# Designing a binder against bL21c, swap by swap

The target is the large ribosomal subunit protein bL21c from Ochrophyta, a component of the chloroplast ribosome. The binder is a small helical protein of 89 residues. No binding was measured for this document: the structures and the outcomes alike are computed.

Target sequence: MDYAIIEASGRQYWIEPKNFININRIPIKTGSTLEIRRILFVKKEESIFIGQPYLNQFKIKATVGKHFLGPKLVVFKMKPKKKYKRKSGHRQQLSRLVINTIES

Starting design: GLEEFFSPETVKLLERLFRRSIAEGLGDKDKKITERDIEMVVAYFLLALAYGDRYLGAALDVLSKFFSKKEARKIIKLFKKYIKEARAQ

Backbone model:
């Protein structure tokens, strides 16, 4: 099976064609196509390629699927002096990238 | 050099050595780690060998789904040992 390892926002992601990954939100419209440039590692047709650090001969096309919020993270902090009912909640802003192709 | 690790045959050998590292490091009752997970760990490990320990974190993250941090580090240490032994022959 073909796959690649890419770098985005300082993290590595394992990707496969026709699958998706969820990354930190990017300012790109849903439905837009983008090209992933930071490709560290590719397995294609039983051949393995390791970047130095990036593989320039490959083109990975992805489509922005949606933007969404991750699971709600409730912070267990009590603020007795303020007595307001509001609890601090945090949800990571995410973007789904659907991987279309890994091309050489 | 690392070029010898890029052939499909050599990658499969590395995957077998990694399974050996699990068995010898943790015994027979390892977690249900799949062949795909091992392929992922070996790929990240090859990146770490080529470009430094910053990629080892990704390999450890895959392992952390199945093993504690201490166990994962023990497995990686044994794997490095077996690779060194294989290269010396």
């Amino acid at each position: 099976m073909d796959y690649a390892i890419i770098e985005a926002s300082g993290r590595q992601y394992w990707i496969e064609p026709k699958n998706f990954i969820n990354i930190n939100r990017i300012p790109i419209k849903t439905g837009s196509t983008l090209e992933i440039r930071r490709i560290l590692f590719v397995k294609k047709e039983e051949s393995i390629f390791i970047g130095q650090p990036y593989l320039n001969q490959f083109k990975i096309k992805a489509t922005v699927g949606k933007h969404f919020l991750g699971p709600k993270l409730v912070v267990f902090k009590m603020k007795p002096k303020k007595k307001y009912k509001r609890k601090s909640g945090h949800r990571q802003q995410l973007s789904r990238l659907v991987i279309n192709t890994i091309e050489s | 050099g690392l070029e010898e690790f890029f052939s499909p045959e050599t990658v499969k050998l590395l995957e077998r050595l990694f399974r050996r590292s699990i068995a010898e490091g943790l015994g027979d009752k390892d977690k249900k780690i799949t062949e795909r997970d091992i392929e992922m760990v070996v790929a990240y490990f090859l990146l770490a060998l080529a470009y430094g320990d910053r990629y080892l974190g990704a390999a450890l993250d895959v392992l952390s789904k199945f093993f504690s941090k201490k166990e994962a580090r023990k497995i990686i240490k044994l794997f490095k040992k077996y690779i060194k032994e294989a290269r010396a022959q």

In its modelled pose, the starting design leans mainly on helix 3. Along that helix, the binder's Met40, Ala43, Tyr44, Leu46 and Leu47 cover a greasy patch on the target's strands, made of Ile5, Trp14, Leu40 and Phe41. At one end, the binder's Arg36 forms a salt bridge with the target's Glu16, while Glu39 rests on Tyr3 and pairs with Lys43. Towards the other end, Tyr51 sits against the target's Ile50, Gly51 and Gln52 and hydrogen-bonds to the backbone of Gly51. Just past it, Tyr55 lies in a loop against Gln12 and Leu40. Helices 1 and 2 add one contact each: Phe6 on Ile50, and Val11 on Ile48.

Each variant below is built on the working design, meaning the best one so far.

## A43G/L46N/Y55F

This variant changed three contact residues at once: Ala43 to glycine, Leu46 to asparagine and Tyr55 to phenylalanine. It ranked far lower than the starting design, which stayed the working design. Before the swaps, Ala43 touched the target's Trp14 and Phe41, Leu46 covered Phe41, and Tyr55 lay on Gln12 and Leu40. Afterwards the model gave no pose worth trusting, so no new contacts can be read. A likely contributor is L46N, which puts a polar amide where a greasy side chain had met an aromatic ring, but the three swaps can't be separated.

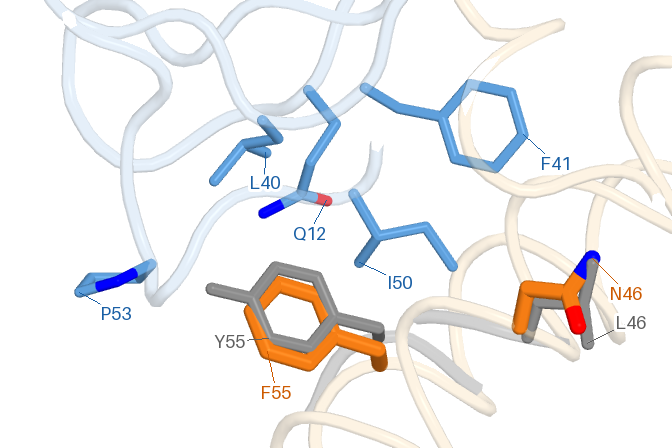
Y55F and L46N laid onto the earlier design's pose, with old side chains in gray, new ones in orange, and the target's Gln12, Leu40, Phe41, Ile50 and Pro53 in blue. The close-ups each come from a single predicted structure, whose polar contacts are dashed; the discussion ignores those that don't recur across predictions.

## A43K/Y55L

Here Ala43 became lysine and Tyr55 became leucine. The modelled interface deteriorated badly, and the working design was kept. Ala43 is a small residue facing Trp14 and Phe41 of the target; lysine is long and charged, which probably suits that greasy spot poorly. Y55L also removed the aromatic ring that had rested on Gln12 and Leu40. With no reliable pose for the variant, the share of each swap remains open.

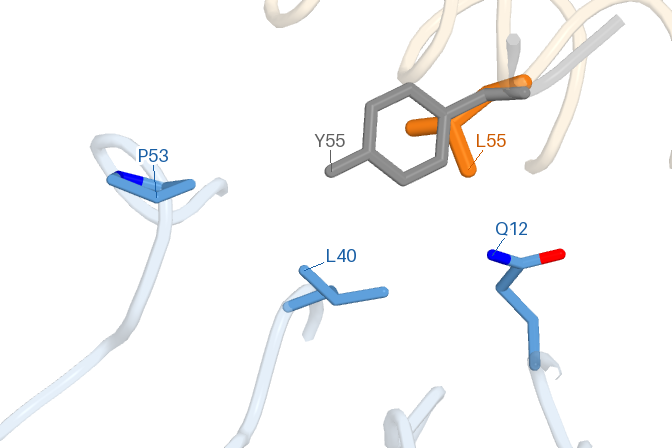
Y55L laid onto the earlier design's pose, near the target's Gln12, Leu40 and Pro53.

## P8D/R36E/Y44L

Three swaps came together: Pro8 to aspartate at the start of helix 2, and Arg36 to glutamate and Tyr44 to leucine on helix 3. In silico the variant underperformed by a wide margin and was dropped. Pro8 had only grazed the target's Glu46, and Tyr44 had packed against Ile5. Arg36 had the clearest role, a salt bridge with Glu16. Glutamate there would set negative against negative, a plausible source of trouble, though the model offers no dependable pose to confirm it.

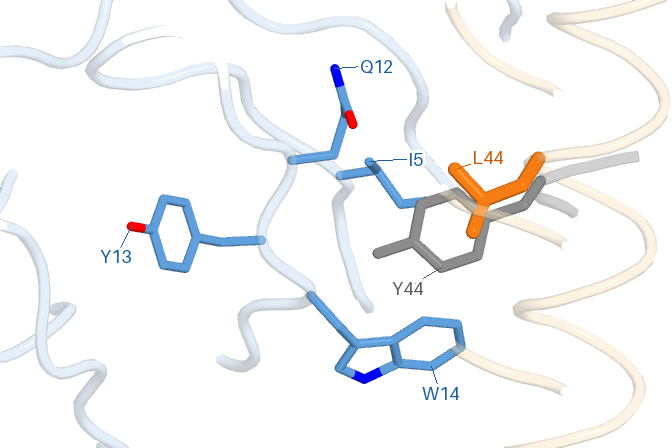
Y44L on helix 3, near the target's Ile5, Gln12, Tyr13 and Trp14.

## Y44F

A single swap turned Tyr44 into phenylalanine, which removes one hydroxyl group and keeps the ring. The variant scored about level with the working design, which was retained. Phe44 still packed against the target's Ile5, as the tyrosine had, although neighboring Ala43 lost its contact with Trp14. The ring probably does most of the work here, since the hydroxyl had no hydrogen bond to the target to lose.

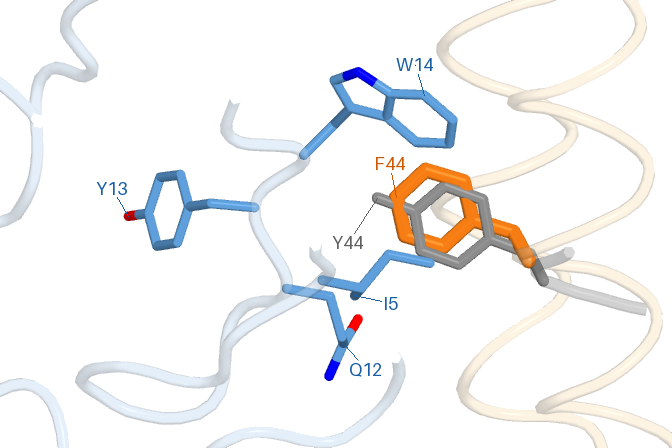
Y44F on helix 3, near the target's Ile5, Gln12, Tyr13 and Trp14.

## M40L

Met40, near the start of the helix 3 contact surface, was swapped for leucine. The variant ranked lower, so methionine stayed. Met40 had rested on the target's Trp14. Both side chains are greasy, but leucine is shorter and branched, and may fill the space beside the tryptophan less well. The leucine version had no clear pose, so that remains a guess.

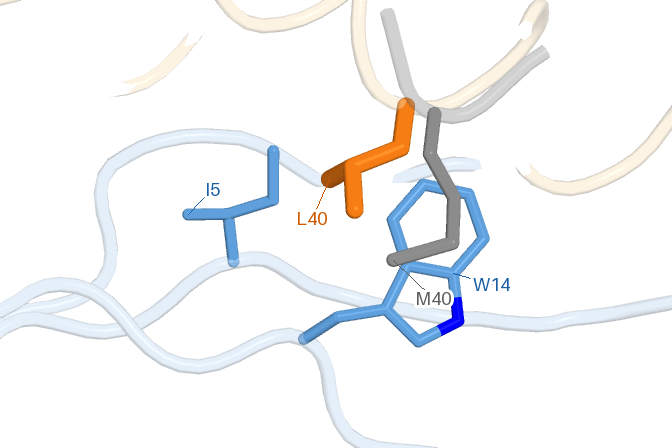
M40L on helix 3, near the target's Ile5 and Trp14.

## F6S

On helix 1, Phe6 became serine, a trade of a large aromatic for a small polar residue. The variant outperformed the starting design in silico and became the working design. Phe6 had packed on the target's Ile50, whereas Ser6 only skimmed Ile48. Elsewhere, Leu46 picked up Ile50, while Val11 lost Ile48 and Tyr51 lost Ile50. The listed contacts alone don't explain the gain; at most they suggest that a big ring was not needed at position 6.

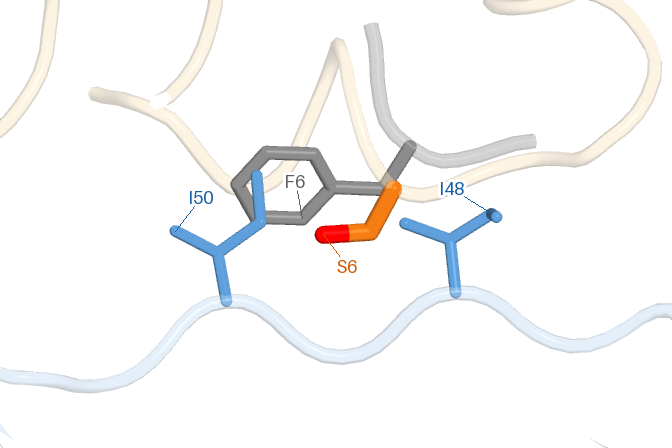
F6S on helix 1, near the target's Ile48 and Ile50.

## M40S/A43F

This variant made Met40 a serine and Ala43 a phenylalanine, shrinking one side chain and enlarging its neighbor. It scored far below the working design and was not carried forward. Both original residues had touched Trp14, and Ala43 had also met Phe41. Serine gives up the greasy bulk of methionine, while phenylalanine may be too large for the space alanine occupied. The prediction was too uncertain to show how either new side chain would sit.

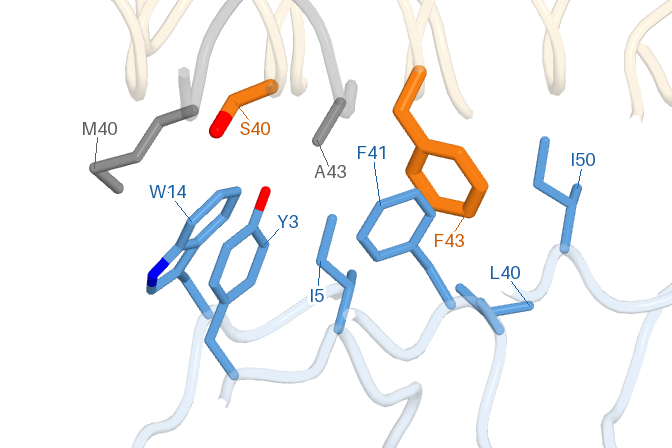
A43F and M40S on helix 3, near the target's Tyr3, Ile5, Trp14, Leu40, Phe41 and Ile50.

## P8N/E39D

Pro8 was changed to asparagine, and Glu39 to aspartate, which carries the same charge on a shorter side chain. The modelled interface came out essentially unchanged, and the working design stayed in place. Asn8 packed against Glu46, where proline had merely grazed it. Asp39 kept its contact with Tyr3 but lost the salt bridge to Lys43, perhaps because it reaches less far. Tyr51 regained Ile50, while Tyr44 lost Trp14 and Leu46 lost Ile50, so the contact changes were mixed.

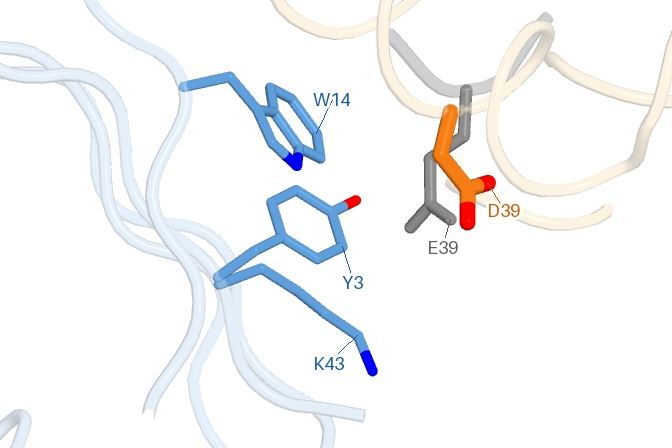
E39D on helix 3, near the target's Tyr3, Trp14 and Lys43.

## R36F/M40V/L47F

Three helix 3 residues changed: Arg36 to phenylalanine, Met40 to valine and Leu47 to phenylalanine. The variant fell far below the working design, which stood. R36F removed the positive charge that had paired with the target's Glu16, a likely cost. Met40 had covered Trp14, and Leu47 had packed against Ile5, Leu40 and Phe41. No firm pose emerged for the new side chains, and the three effects can't be untangled.

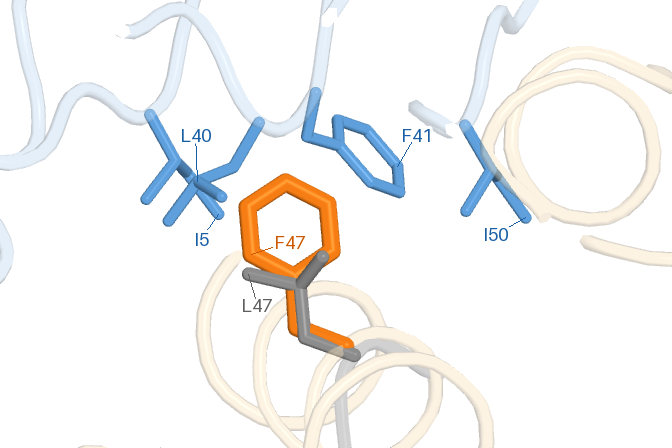
L47F laid onto the earlier design's pose, near the target's Ile5, Leu40, Phe41 and Ile50.

## A43G/Y51I

Ala43 became glycine, and Tyr51, near the end of helix 3, became isoleucine. This pair ranked much lower and was set aside. In the working design, Tyr51 hydrogen-bonded to the backbone of Gly51 and Gln52 and packed against both, as well as Pro53. Isoleucine's side chain can't form hydrogen bonds, which may well have hurt at this polar loop. A43G changed at the same time, however, and the new arrangement was not clearly resolved.

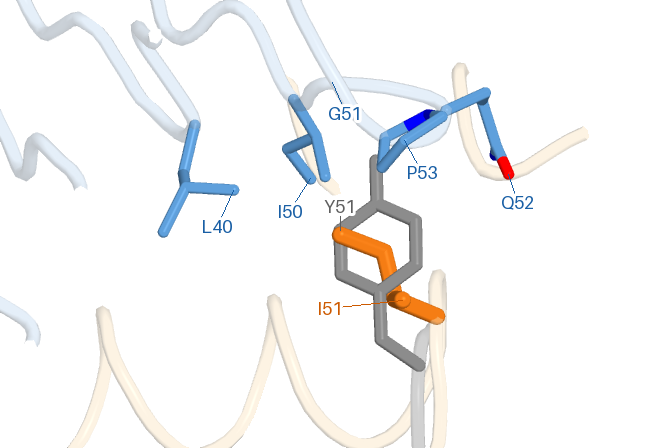
Y51I on helix 3, near the target's Leu40, Ile50, Gly51, Gln52 and Pro53.

## L2P/F5Y/Y51N

Two swaps fell on helix 1, Leu2 to proline and Phe5 to tyrosine, and one on helix 3, Tyr51 to asparagine. The variant scored far above its predecessor and became the working design. Pro2 packed on Ile50 and Gln52, where leucine had only brushed Ile50. Tyr5 lightly touched Ile50, and Ser6 now packed on Ile48. Asn51 kept a hydrogen bond to the backbone of Gly51 and a contact with Pro53, but gave up the rest of tyrosine's packing. A polar side chain at 51 probably helps hold that loop, though no single swap can claim the gain.

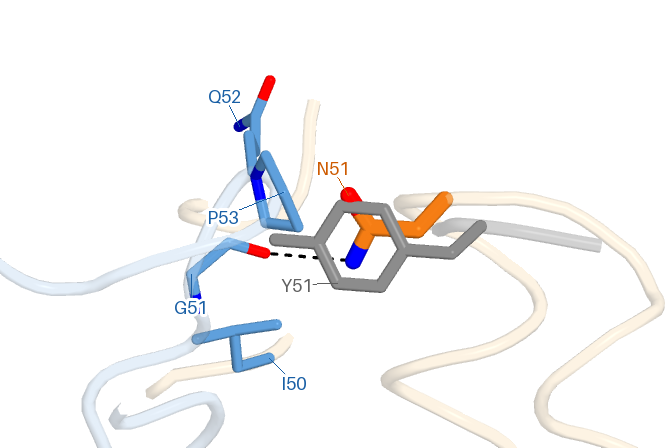
Y51N on helix 3, near the target's Ile50, Gly51, Gln52 and Pro53.

## E3M/E39D

Glu3 on helix 1 became methionine, and Glu39 became aspartate again, this time on the newer background. The variant underperformed in silico, so the working design was unchanged. Met3 gained only a glancing touch on the target's Ile50 and Gln52. Asp39 again kept Tyr3 and lost Lys43. Val11 gained Ile48, but Pro2 lost Ile50, Tyr44 lost Trp14 and Tyr55 lost Leu40. Those losses may account for the drop, without showing which swap caused them.

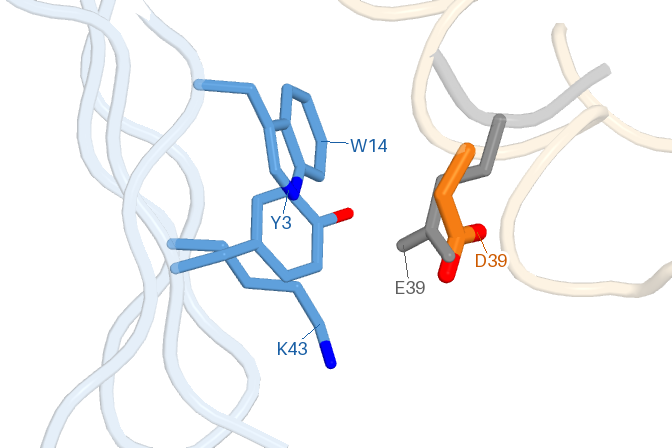
E39D on helix 3, near the target's Tyr3, Trp14 and Lys43.

## S6Y

Ser6 was swapped for tyrosine, returning an aromatic ring to the position. The result was a near tie, and serine was kept. Tyr6 packed on Ile48 and Ile50, and its backbone hydrogen-bonded with that of Ile48. Nearby, Glu4 and Tyr5 gained hydrogen bonds to the target. Against that, Pro2 lost Ile50, and both Leu46 and Leu47 lost Phe41. New contacts on helix 1 were probably offset by weaker packing on helix 3.

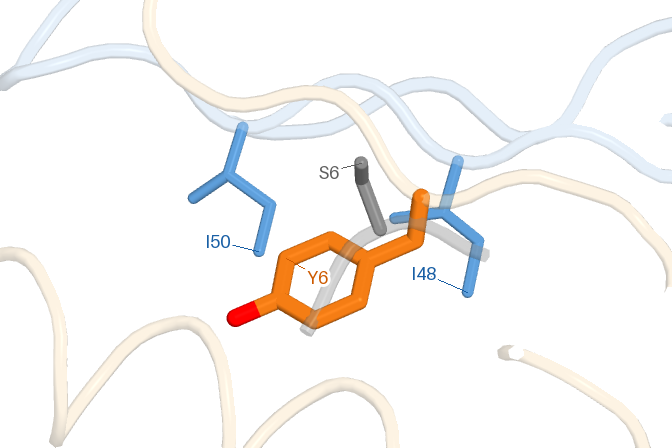
S6Y on helix 1, near the target's Ile48 and Ile50.

## A43G

Now the glycine swap at Ala43 was made alone. The variant ranked below the working design, and alanine remained. Ala43 had packed on Trp14 and Phe41; Gly43 only grazed Ile5 and Phe41. Val11 did gain Ile48. With no side chain beyond a hydrogen, glycine likely leaves the aromatic patch less well covered.

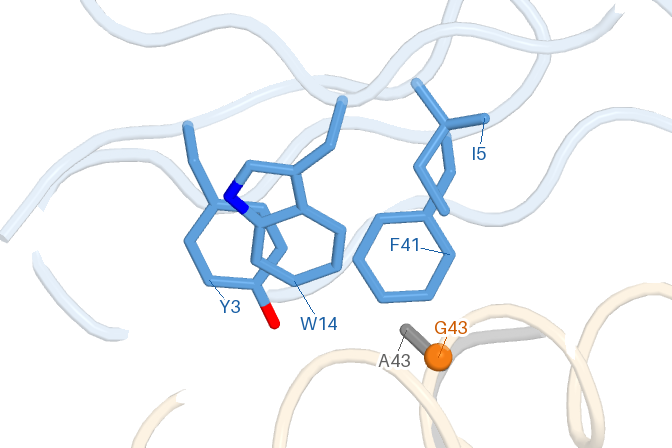
A43G on helix 3, near the target's Tyr3, Ile5, Trp14 and Phe41.

## R36S/L46Y

Arg36 became serine, and Leu46 became tyrosine. The modelled interface deteriorated, and neither swap was carried forward. Tyr46 still packed on Phe41 and Ile50, just as leucine had. Ser36, by contrast, had no steady contact with the target, so the salt bridge with Glu16 was gone. That lost charge pairing is a reasonable suspect, although Pro2 and Ser6 also lost their contacts on helix 1.

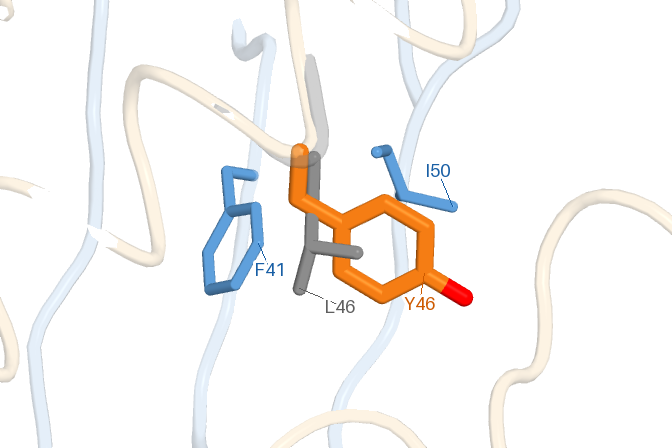
L46Y on helix 3, near the target's Phe41 and Ile50.

## S6Y/A50V

This variant paired the tyrosine at position 6 with a slightly larger side chain at position 50, valine for alanine. It scored on a par with the working design, which was kept. Val50 packed on the target's Ile50 and Gln52, which alanine had only skimmed. Tyr6 sat as it had when tested alone. Once more, Pro2 lost Ile50, and Leu46 and Leu47 lost Phe41, so the added packing was probably offset.

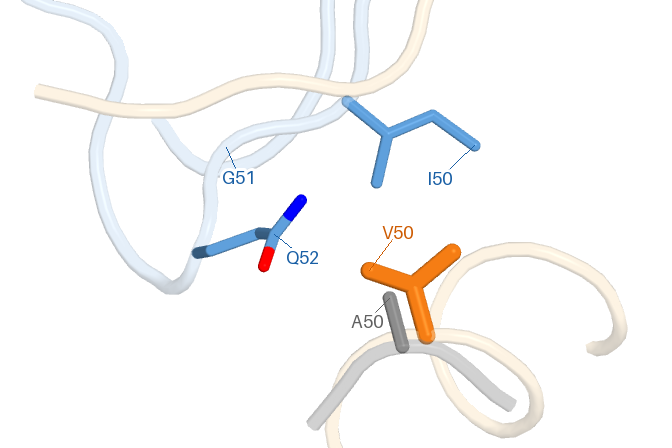
A50V on helix 3, near the target's Ile50, Gly51 and Gln52.

## E39D/R54I

Glu39 became aspartate, and Arg54, in the loop after helix 3, became isoleucine. The variant ranked higher and became the working design. Asp39 kept Tyr3 and lost the salt bridge with Lys43, as before. Position 54 had no steady contact with the target before or after. Pro2 now made a backbone hydrogen bond to Gln52 in place of its packing, Tyr5 packed on Gln52, and Val11 regained Ile48, while Ser6 lost it. These shifts don't clearly explain the gain, and the two swaps were never separated on this background.

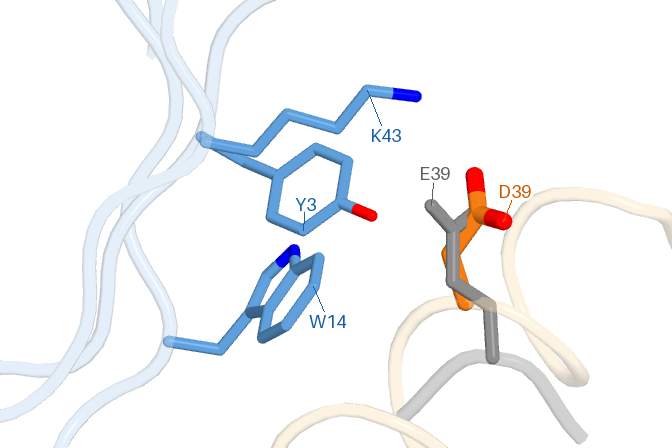
E39D on helix 3, near the target's Tyr3, Trp14 and Lys43.

## The final design

The E39D/R54I variant is the overall best, predicted to be far better than the starting design. It differs from it by L2P, F5Y, F6S, E39D, Y51N and R54I.

Final design: GPEEYSSPETVKLLERLFRRSIAEGLGDKDKKITERDIDMVVAYFLLALANGDIYLGAALDVLSKFFSKKEARKIIKLFKKYIKEARAQ

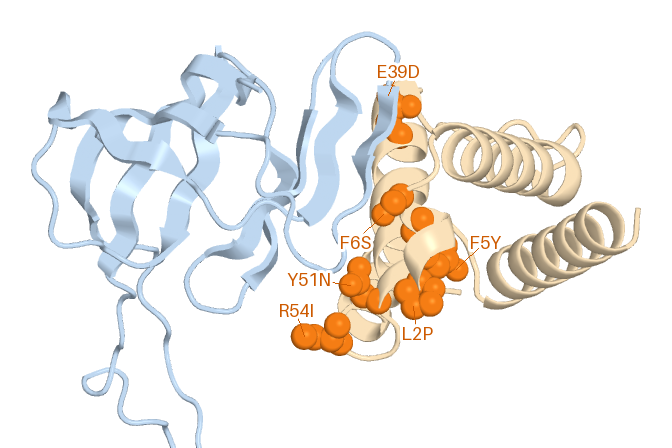
The whole final complex, with the target in pale blue, the binder in pale orange, and the side chains that differ from the start as orange spheres.

## What this target wants from a binder

The predictions favor a greasy helix laid over the target's Ile5, Trp14, Leu40 and Phe41. Position 40 wants methionine against Trp14; leucine alone did worse, and serine and valine appeared only in failing combinations. Position 43 wants a small side chain that is still there: glycine alone lowered the ranking, while lysine and phenylalanine came with steep drops in mixed variants. Position 44 wants an aromatic ring, with or without the hydroxyl. Leucine suits positions 46 and 47, though their replacements were tested only alongside other swaps.

Around that core, charge and polarity seem to matter. Arginine at 36 pairs with Glu16, and every variant that replaced it ranked lower, always in company. Position 39 accepts glutamate or aspartate, with results that depended on the accompanying swaps. At 51, a side chain able to hydrogen-bond to the backbone of Gly51 looks useful: asparagine arrived with a large gain, isoleucine with a large loss. Tyrosine at 55 touches Gln12, Leu40 and Pro53, and is best left alone until its replacements are tested singly.

Helix 1 is more forgiving. Position 6 does not need a large ring, since serine improved on phenylalanine and tyrosine merely matched serine. Proline at 2 and tyrosine at 5 belong to the favored design, but their separate contributions are unknown. The main things to avoid are losing the positive charge facing Glu16 and disturbing the snug, greasy fit against Trp14 and Phe41.